# Antibody Fv design against large ribosomal subunit protein bL27

Target, bL27 from Phytoplasma australiense: ASKKGAGSTRNGRDSHSKRLGAKLSDGQIAKAGSIIYRQRGTKIYPGFNVGLGGDDTLFAKISGIIKYESKRGNRKKVSVYPQ

Starting Fv, with heavy (HC) and light (LC) chains each numbered sequentially: VH: EVQLVESGGGLVQPGGSLRLSCAASGFTFSKYWMNWVRQAPGKGLEWVGEIEKGKYDPTTHYAESVKGRFTISRDDSKNSLYLQMNSLKTEDTAVYYCARMEMKLEDDRYHLHGLDPWGQGTTVTVSS VL: DIVMTQTPLSLSVTPGQPASISCKSSQSFDPDDGPINFNWVLQKPGQSPQRLIYEASNRASGVPDRFSGSGSGTDFTLKISRVEAEDVGVYYCMQLMGLSTFGQGTKLEIK

The predicted pose of the binder on its target:
């Protein structure tokens, strides 16, 4: 069935999942500058070759393969490794 | 107006320590990556290191020539950037600049537009 | 570390004449791999450095249109179509691809 309530005039609930969360998954190839993960605050931290933008968006600093990893203290990070 | 002002330079003996400060104003300091760049007398620019944004554990990176001896930190509540320099060598004699990394999100990609602005610099002299 | 090599290291130019400065990177900047995070920086005598060109070819705010940058891959060029007295200083290329590094600098003088 069609999604009747997805109009552009609705509040942000219809677009919330498109605004936050992973934009690229573990094992995908990122190009330099690509958004990896959108978040509010640092749910996931920047690892190797990943930068944290002014809005807490994680982005690739180089082209390479994305890997989500454990960080010290039960935190998670995402890194980009050269191919 | 966006401004960066370095302070804390001076004369220090080899093996000594010194802490530089960079006061920021005119922008939301906590949202920006910051850099230290130095220039030895009569020489070119040498990147020293960077600190990214972050509340508790901001990522830092250093040039090989200073790694293990220099530490970059920030205090976002004071709009201040710091450079702690330990085990100083005569080769560390330079003017030290702080600079802001400008980044822009364009077409769903982050672009690094480079260092703007730069501070006026503070002079460190390491001499016996 | 990515090495940035500038040529010439010094040049002397008659006012009104063109100037060209080259920068070669030890690692390629391929536009198909993402943004070209490459800058030109100018340090005028007695002043702090200032950004001149970003992303290889875009003039920073306030930079006169006689300055132009070009290049991709490993080879980048800064051109000044008509040198003026105020252009005196040292020009540095800078890469932002990895841990940032500068070229050695090119000193521009008026003869």
């Amino acid at each position: 069935a069609s999604k009747k309530g997805a109009g552009s005039t609705r509040n942000g609930r219809d677009s919330h999942s498109k605004r936050l969360g992973a934009k690229l998954s573990d094992g995908q190839i990122a190009k330099a500058g690509s958004i990896i993960y959108r978040q509010r605050g640092t749910k996931i931290y920047p690892g190797f070759n990943v930068g944290l933008g002014g809005d807490d968006t994680l982005f690739a600093k180089i082209s390479g393969i994305i890997k989500y990893e454990s960080k010290r203290g039960n935190r998670k990070k995402v890194s980009v490794y050269p191919q | 107006e966006v401004q960066l002002v370095e302070s804390g330079g001076g004369l220090v003996q080899p093996g000594g320590s010194l802490r530089l400060s960079c006061a920021a104003s005119g922008f939301t300091f906590s949202k920006y990556w910051m850099n230290w760049v130095r220039q030895a007398p009569g020489k070119g620019l040498e990147w020293v290191g960077e600190i990214e944004k972050g509340k508790y554990d901001p990522t830092t990176h250093y040039a090989e020539s200073v790694k293990g001896r220099f530490t970059i930190s920030r205090d976002d509540s004071k709009n201040s950037l710091y450079l702690q320099m330990n085990s100083l060598k005569t080769e560390d004699t330079a003017v030290y600049y702080c600079a802001r990394m400008e980044m822009k999100l364009e077409d769903d990609r982050y672009h690094l537009h480079g260092l703007d602005p730069w501070g006026q610099g503070t002079t460190v002299t390491v001499s016996s | 570390d990515i090495v940035m090599t500038q040529t010439p290291l010094s040049l002397s130019v008659t006012p009104g004449q063109p100037a060209s400065i080259s920068c070669k990177s030890s690692q390629s900047f391929d536009p198909d791999d993402g943004p070209i995070n490459f800058n030109w920086v100018l340090q005028k005598p007695g002043q702090s450095p200032q950004r001149l060109i970003y992303e290889a070819s875009n003039r920073a705010s306030g930079v006169p249109d006689r300055f132009s940058g070009s290049g991709s891959g490993t080879d980048f060029t800064l051109k000044i179509s008509r040198v003026e007295a105020e252009d005196v200083g040292v020009y540095y290329c800078m890469q932002l691809m990895g841990l940032s590094t500068f070229g050695q600098g090119t000193k521009l003088e008026i003869k």

All structures and binding outcomes here were computed, and none was tested by experiment.

## CDR positions outside the contact surface

The first mutant changed HC Met101 to Ala, LC Asp30 to Asn and LC Asn58 to Lys, all at positions without steady target contact. In short, predicted binding was probably worse, and the starting design remained the parent sequence. The new residues also made no steady contact. HC Asp57 lost its salt bridge to target Lys71 while HC Asp108 gained others, leaving no clear explanation.

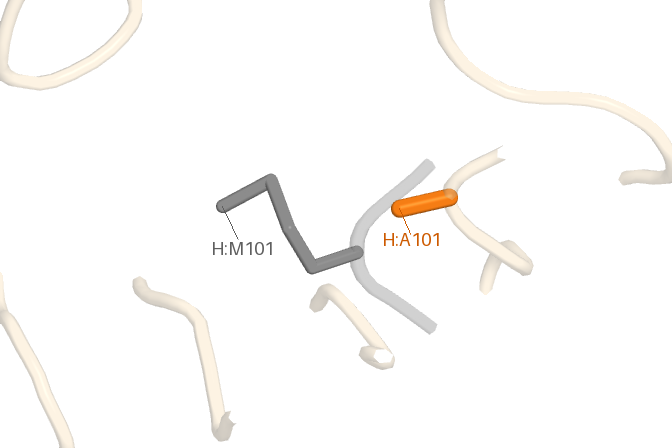
HC Met101 to Ala, with the old side chain gray and the new one orange; target residues, blue in close-ups, are too distant to appear here. Only one of the repeated predictions is pictured each time, with dashes for its possible hydrogen bonds; the text follows the consensus of the predictions, so the two can differ.

## CDR-H2 and CDR-L1, facing target Val50 to Leu52 and Ala32

HC Trp33 to Tyr was paired with HC Glu52 to Gln. The tryptophan had packed against target Gly51, Phe59 and Lys61 and hydrogen-bonded to the Leu52 backbone, while the glutamate formed a salt bridge with Lys61. Modeled binding showed a probable loss relative to the parent sequence. The tyrosine kept the backbone bond but lost target Phe59 and Lys61, and the glutamine reached Pro46 and the Val50 backbone. The smaller ring may have covered this surface less well.

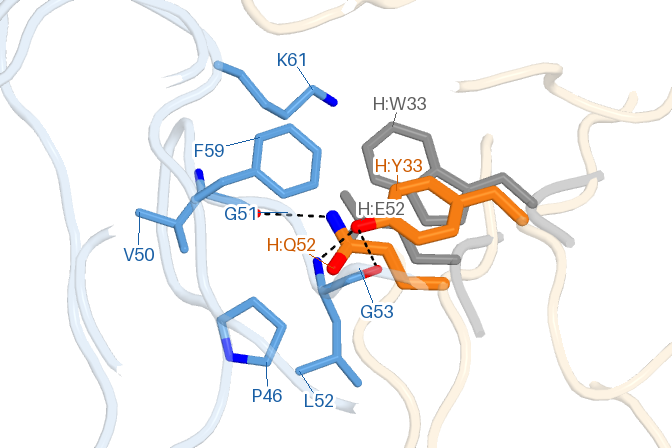
HC Trp33 to Tyr and HC Glu52 to Gln, with target Pro46, Val50, Leu52, Phe59 and Lys61.

HC Glu52 to Gln was next combined with LC Pro35 to Val, replacing the partner of target Lys61 and a proline that grazed target Ala32 and Gly33. The change greatly helped predicted binding, and this mutant became the parent sequence. The glutamine lay against target Pro46 and hydrogen-bonded to the Val50 and Leu52 backbone, while the valine packed against Ala32. An amide can both donate and accept hydrogen bonds, which plausibly suits an exposed strand backbone, although either replacement could have contributed.

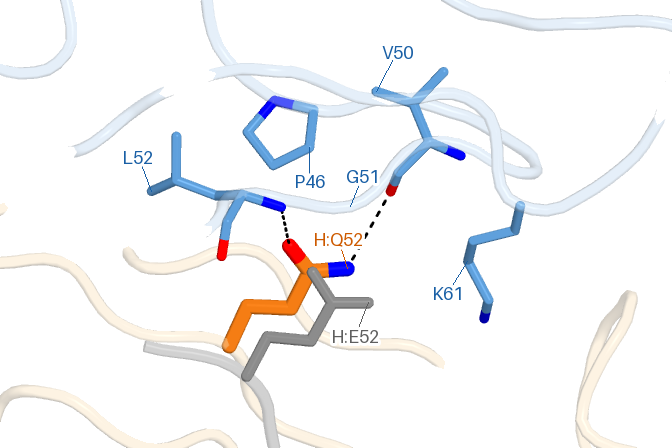
HC Glu52 to Gln, with target Pro46, Val50, Gly51, Leu52 and Lys61.

HC Gln52 to Glu replaced the amide touching target Pro46, Val50 and Leu52, and came with LC Asn58 to Lys, outside the interface. The short version was that binding was expected to be worse. The glutamate touched target Gly51 and kept the Leu52 bond, but lost Pro46 and Val50. A charged carboxylate cannot donate to a backbone carbonyl, which may explain the difference.

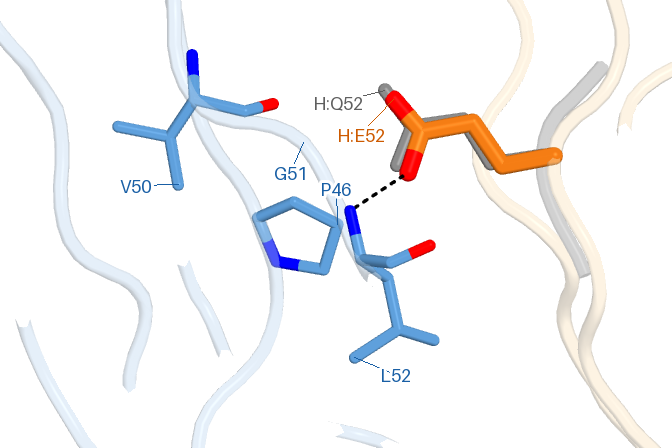
HC Gln52 to Glu, with target Pro46, Val50, Gly51 and Leu52.

Another mutant carried HC Gln52 to Arg, LC Val35 to Pro and LC Asn58 to Lys. The glutamine had held the target strand and the valine had covered target Ala32. Computed binding showed a large loss against the parent sequence. The arginine kept the bond to target Val50 but brought positive charge near Lys61, and the proline only brushed Ala32. Repulsion and poorer packing may both have mattered.

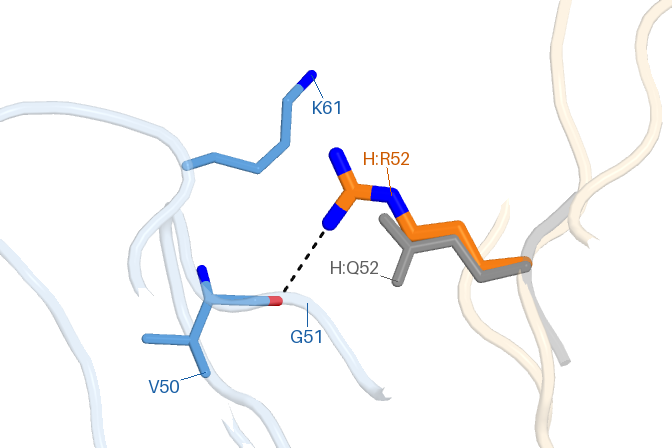
HC Gln52 to Arg, with the old binder laid onto the new pose, near target Val50, Gly51 and Lys61.

The same strand and Ala32 contacts were at stake in HC Gln52 to Glu and LC Val35 to Pro, joined by LC Ile36 to Gln at a noncontacting position. The combination badly hurt predicted binding. The glutamate paired with target Lys61 again, and neither LC residue held a contact. That salt bridge appeared to be a poor substitute for the backbone bonds and packing.

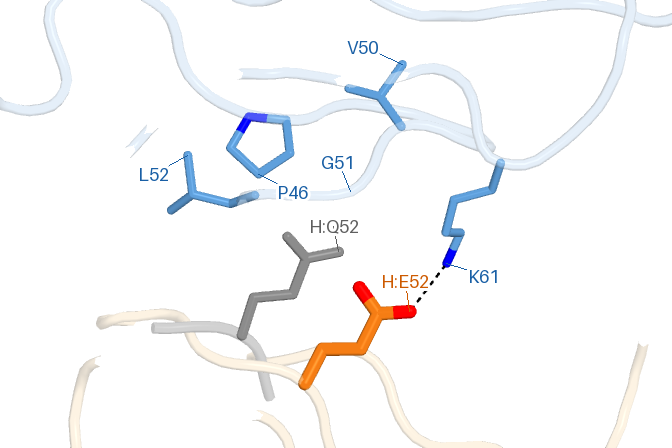
HC Gln52 to Glu, with target Pro46, Val50, Leu52 and Lys61.

## CDR-H3 and the light chain, around target Phe59 to Ser63

HC Leu112 to Asp and LC Val35 to Thr replaced a leucine resting on target Phe59 and Lys61 and the valine on target Ala32. In brief, the prediction was much worse binding. The threonine kept its packing and added a backbone hydrogen bond to target Ala32, whereas the aspartate scarcely reached Phe59 or Lys61. Putting a carboxylate beside an aromatic surface was the likelier cause.

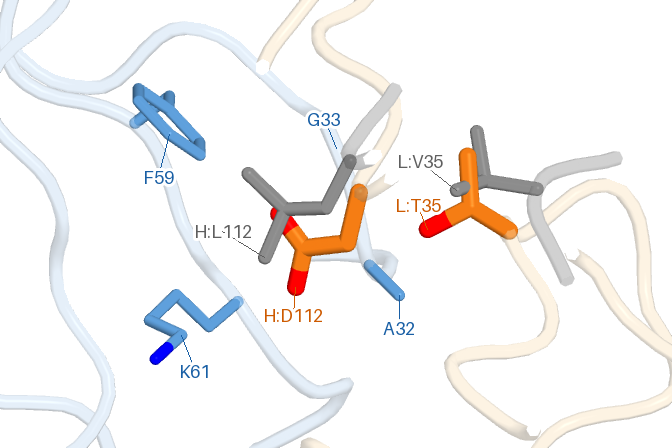
LC Val35 to Thr and HC Leu112 to Asp, with target Ala32, Gly33, Phe59 and Lys61.

LC Asp30 to Leu was made with LC Gly98 to Ser. The aspartate had grazed target Ser63, and the glycine backbone had bonded to target Lys61. Modeled binding showed a gain, and both replacements entered the parent sequence. The serine hydrogen-bonded to target Asn49, the leucine made no steady contact, and LC Val35 gained a backbone bond to target Ala32. The new hydroxyl or a better-seated CDR-L1 could have been responsible.

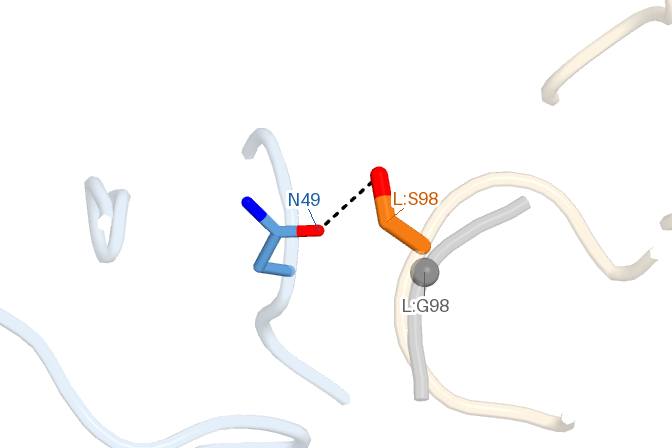
LC Gly98 to Ser, with target Asn49.

## The heavy-chain loops and their light-chain neighbors

HC Tyr56 to Asp and HC Glu106 to Ile replaced a tyrosine that skimmed target Tyr45 and a glutamate with no steady partner. The change was about neutral for predicted binding and was not kept. HC Asp56 formed a salt bridge with target Arg75 and a backbone hydrogen bond to Tyr45, while the isoleucine stayed out of contact. The cost of shedding water, or the isoleucine itself, may have offset the new bonds.

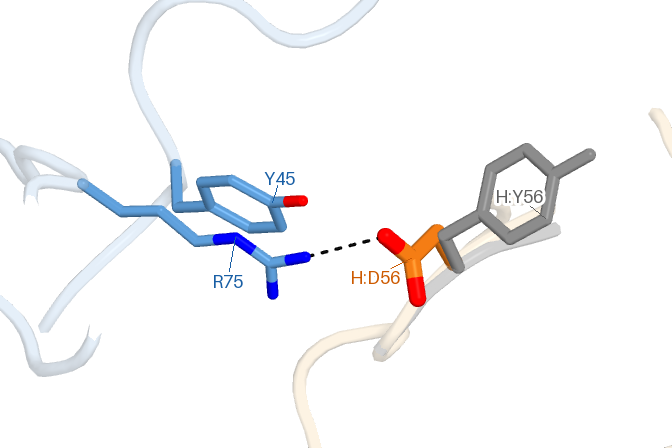
HC Tyr56 to Asp, with target Tyr45 and Arg75.

HC Lys53 to Met, HC Asp57 to Leu and LC Asp32 to Tyr were tried together. The lysine had contacted target Leu52 and Gly54 and paired with target Asp56. HC Asp57 had paired with target Lys71 and Arg75, and the LC Asp32 backbone had bonded to target Lys31. Put briefly, weaker binding was predicted. The methionine lay on target Gly53 and Gly54, while the leucine and tyrosine made only glancing contacts. Nonpolar packing apparently did not repay the lost polar interactions.

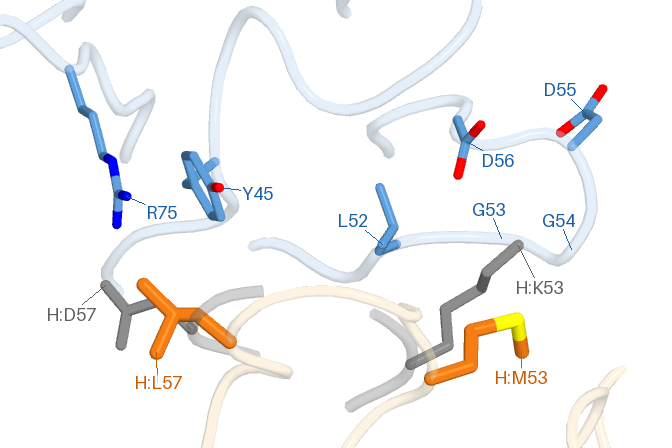
HC Lys53 to Met and HC Asp57 to Leu, with target Tyr45, Gly53, Gly54, Asp56 and Arg75.

HC Glu106 to Ile and LC Phe38 to Leu involved no residue in steady contact with the target. The computed result was a loss of binding relative to the parent sequence. Neither new side chain engaged the target, but LC Val35 lost its packing on target Ala32. The phenylalanine may have supported CDR-L1, though the contacts did not settle this.

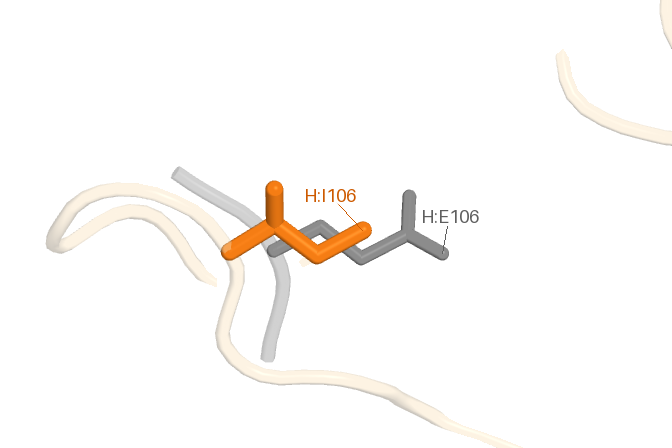
HC Glu106 to Ile, with no target residue near enough to draw.

HC Trp33 to Tyr came with HC Lys53 to Ser. The tryptophan had spanned target Gly51, Leu52, Phe59 and Lys61, and the lysine had reached target Leu52, Gly54 and Asp56. This change severely hurt modeled binding. The tyrosine again kept to target Gly51 and Leu52, and the serine hardly touched the strand. Both tyrosine mutants lost that position's contact with target Phe59 and Lys61, suggesting that ring size mattered.

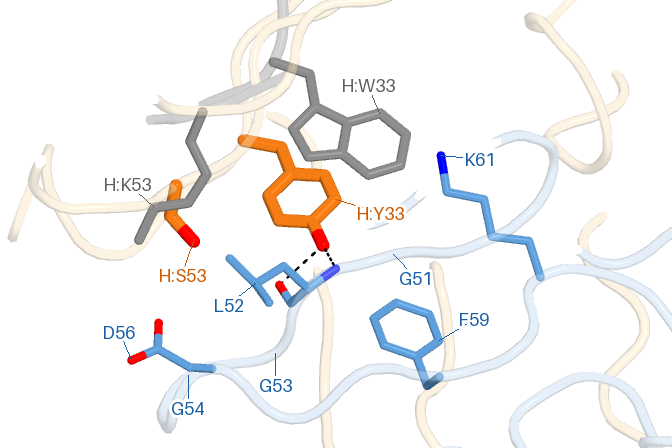
HC Trp33 to Tyr and HC Lys53 to Ser, with target Gly51, Leu52, Asp56, Phe59 and Lys61.

HC Lys53 to Pro removed the same lysine, alongside LC Met97 to Ile at a position packed against target Ile62. The short version was little predicted change in binding, and the parent sequence stood. Both new residues made only light contact, and the salt bridge to target Asp56 disappeared. That bridge therefore seemed dispensable, perhaps because contacts gained elsewhere, such as HC Tyr110 on target Ile35, compensated.

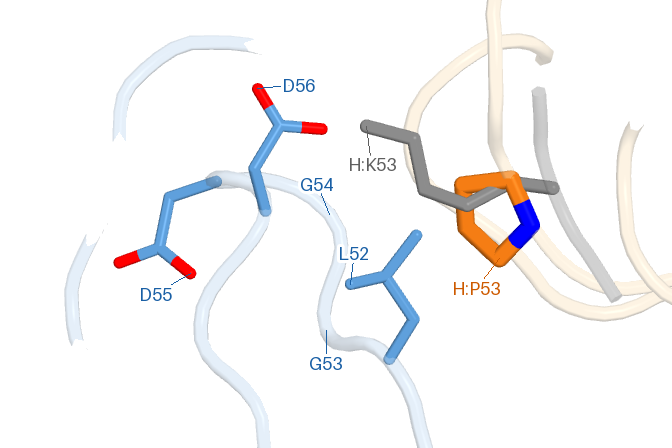
HC Lys53 to Pro, with target Leu52 through Asp56.

HC Tyr56 to Asp and HC Glu106 to Ile returned with LC Ser100 to Thr. Of the old residues, only the tyrosine had even brushed the target, at Tyr45. Predicted binding was on a par with the parent sequence, which was retained. The aspartate again engaged target Tyr45 and Arg75, but HC Glu50 lost its salt bridge to target Lys61 and LC Asp32 its bond to target Lys31, possibly canceling any benefit.

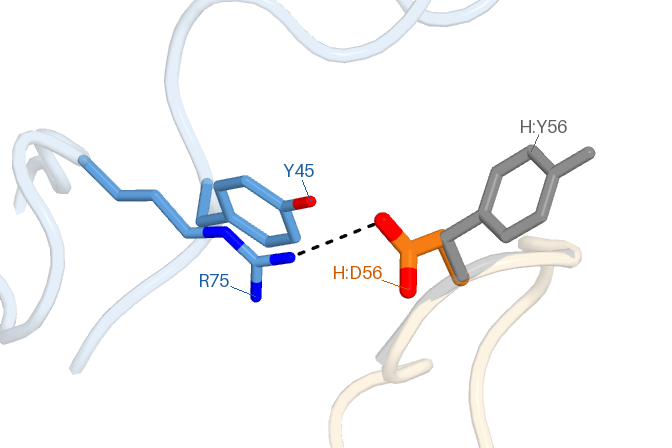
HC Tyr56 to Asp, beside target Tyr45 and Arg75.

HC Gln52 to Glu was paired with LC Gly34 to Ser. The glutamine had contacted target Pro46, Val50 and Leu52, and the glycine had grazed target Lys31 and Ala32. The change sharply reduced computed binding. The glutamate kept only the bond to target Leu52, and the serine had no steady contact. This again pointed to the amide, although losing a flexible glycine could also have strained CDR-L1.

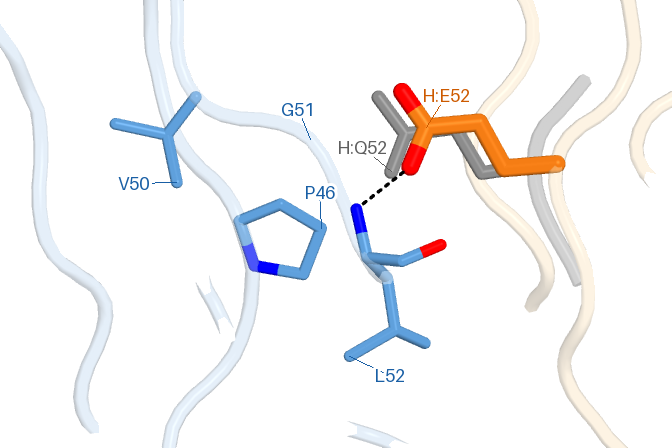
HC Gln52 to Glu, beside target Pro46 and Val50 through Leu52.

One mutant combined HC Asp57 to Val, HC Met103 to His and HC Asp108 to Phe. The old residues had, respectively, paired with target Lys71 and Arg75, packed against Gly53 and Phe59, and skimmed Gly33 and Ile35. In short, far weaker binding was expected. The valine formed no salt bridges, the histidine kept target Gly53 but lost Phe59, and the phenylalanine only brushed Ile35. Lost charge pairing and lost nonpolar packing were both plausible causes.

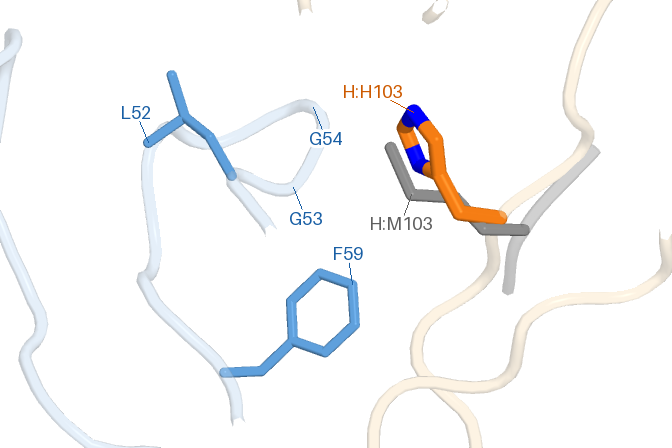
HC Met103 to His, with target Leu52, Gly53, Gly54 and Phe59.

HC Tyr56 to Asp was also tried with LC Asn58 to Lys and LC Ser100 to Thr. The tyrosine had lightly touched target Tyr45, and neither LC residue had a steady partner. Modeled binding showed a gain, and all three replacements joined the parent sequence. The aspartate bonded to target Tyr45 and Arg75, while the LC residues remained out of contact. Those same bonds had brought no gain in mutants that carried HC Ile106 and lacked LC Lys58, so the contacts alone did not explain the improvement.

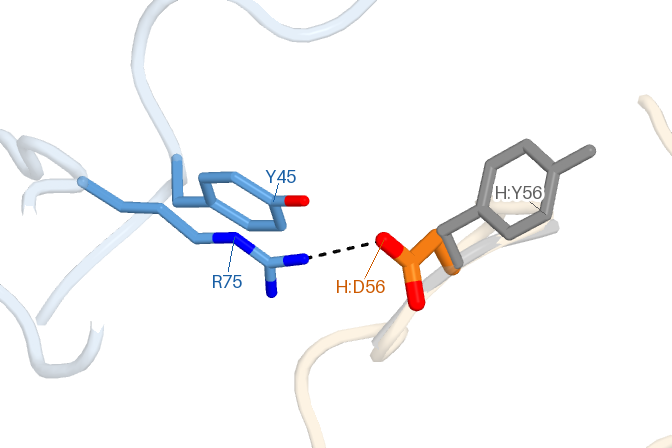
HC Tyr56 to Asp, shown with target Tyr45 and Arg75.

## CDR-H1 over target Gly51, Leu52 and Phe59

HC Lys31 to His and HC Trp33 to Gly replaced a lysine grazing target Gly54 and the indole covering target Gly51, Leu52, Phe59 and Lys61. The change greatly hurt predicted binding. The histidine made the same marginal contact as the lysine, but the glycine held none. Removal of the large ring was the most likely reason.

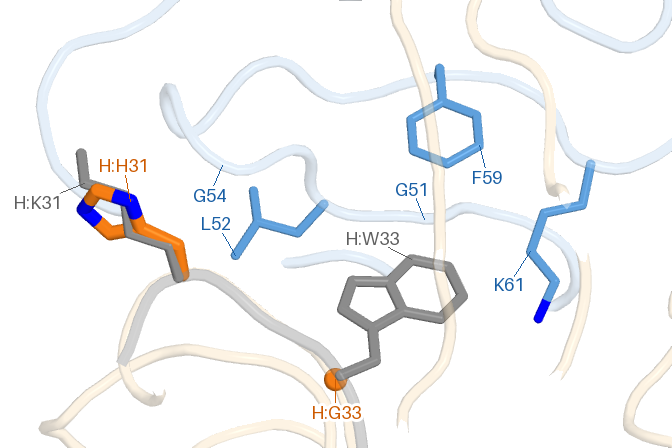
HC Trp33 to Gly and HC Lys31 to His, with target Gly51, Leu52, Gly54, Phe59 and Lys61.

HC Trp33 to Leu, HC Lys53 to His and HC Thr59 to Ile altered that same indole, the partner of target Asp56, and a threonine that packed against target Pro46 and bonded to its backbone. In brief, much worse binding was predicted. The histidine hydrogen-bonded to target Gly53 and Asp56, and the isoleucine lay against Tyr45 and Pro46, but the leucine made no steady contact. HC Gln52 also lost its backbone bonds, suggesting that the tryptophan may help seat its neighbors.

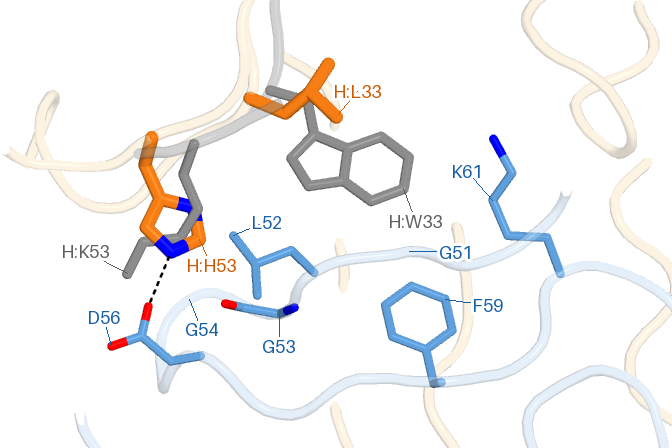
HC Lys53 to His and HC Trp33 to Leu, with target Gly51 through Gly54, Asp56, Phe59 and Lys61.

## The whole interface

The best design carried HC Glu52 to Gln, HC Tyr56 to Asp, LC Asp30 to Leu, LC Pro35 to Val, LC Asn58 to Lys, LC Gly98 to Ser and LC Ser100 to Thr. It was predicted to bind far better than the start, with a confidently modeled interface.

Its sequence: VH: EVQLVESGGGLVQPGGSLRLSCAASGFTFSKYWMNWVRQAPGKGLEWVGEIQKGKDDPTTHYAESVKGRFTISRDDSKNSLYLQMNSLKTEDTAVYYCARMEMKLEDDRYHLHGLDPWGQGTTVTVSS VL: DIVMTQTPLSLSVTPGQPASISCKSSQSFLPDDGVINFNWVLQKPGQSPQRLIYEASKRASGVPDRFSGSGSGTDFTLKISRVEAEDVGVYYCMQLMSLTTFGQGTKLEIK

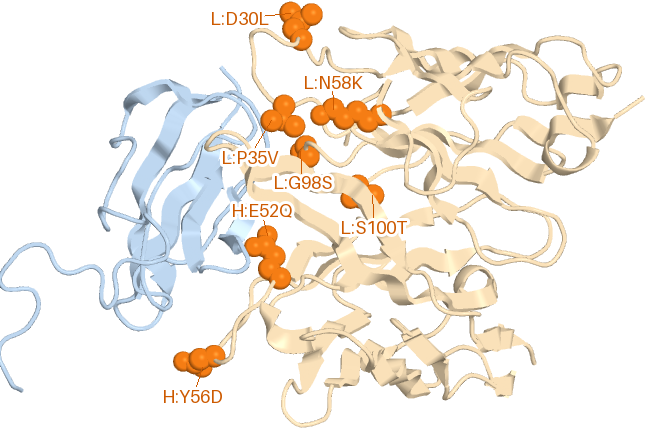
The final complex, with the target pale blue, the binder pale orange and side chains that differ from the start as orange spheres.

The predictions favored large nonpolar side chains over target Phe59 and the neighboring glycine-rich strand, supplied by HC Trp33, HC Met103 and HC Leu112. HC Tyr110 shared this patch but was never varied. They also favored glutamine at HC 52, bonding to the backbone of target Val50 and Leu52. Around that core, the preferred design set HC Asp57 against target Lys71 and Arg75, LC Val35 against target Ala32, and LC Ser98 against target Asn49. Aspartate at HC 56 accompanied a gain in only one combination, and HC 53 tolerated proline in the one mutant that tried it.

The models argued against shrinking HC Trp33, placing either charge at HC 52, putting polar residues over target Phe59, making HC 57 nonpolar, or restoring proline at LC 35. Every mutant carried several replacements, so these preferences for individual positions remain inferences.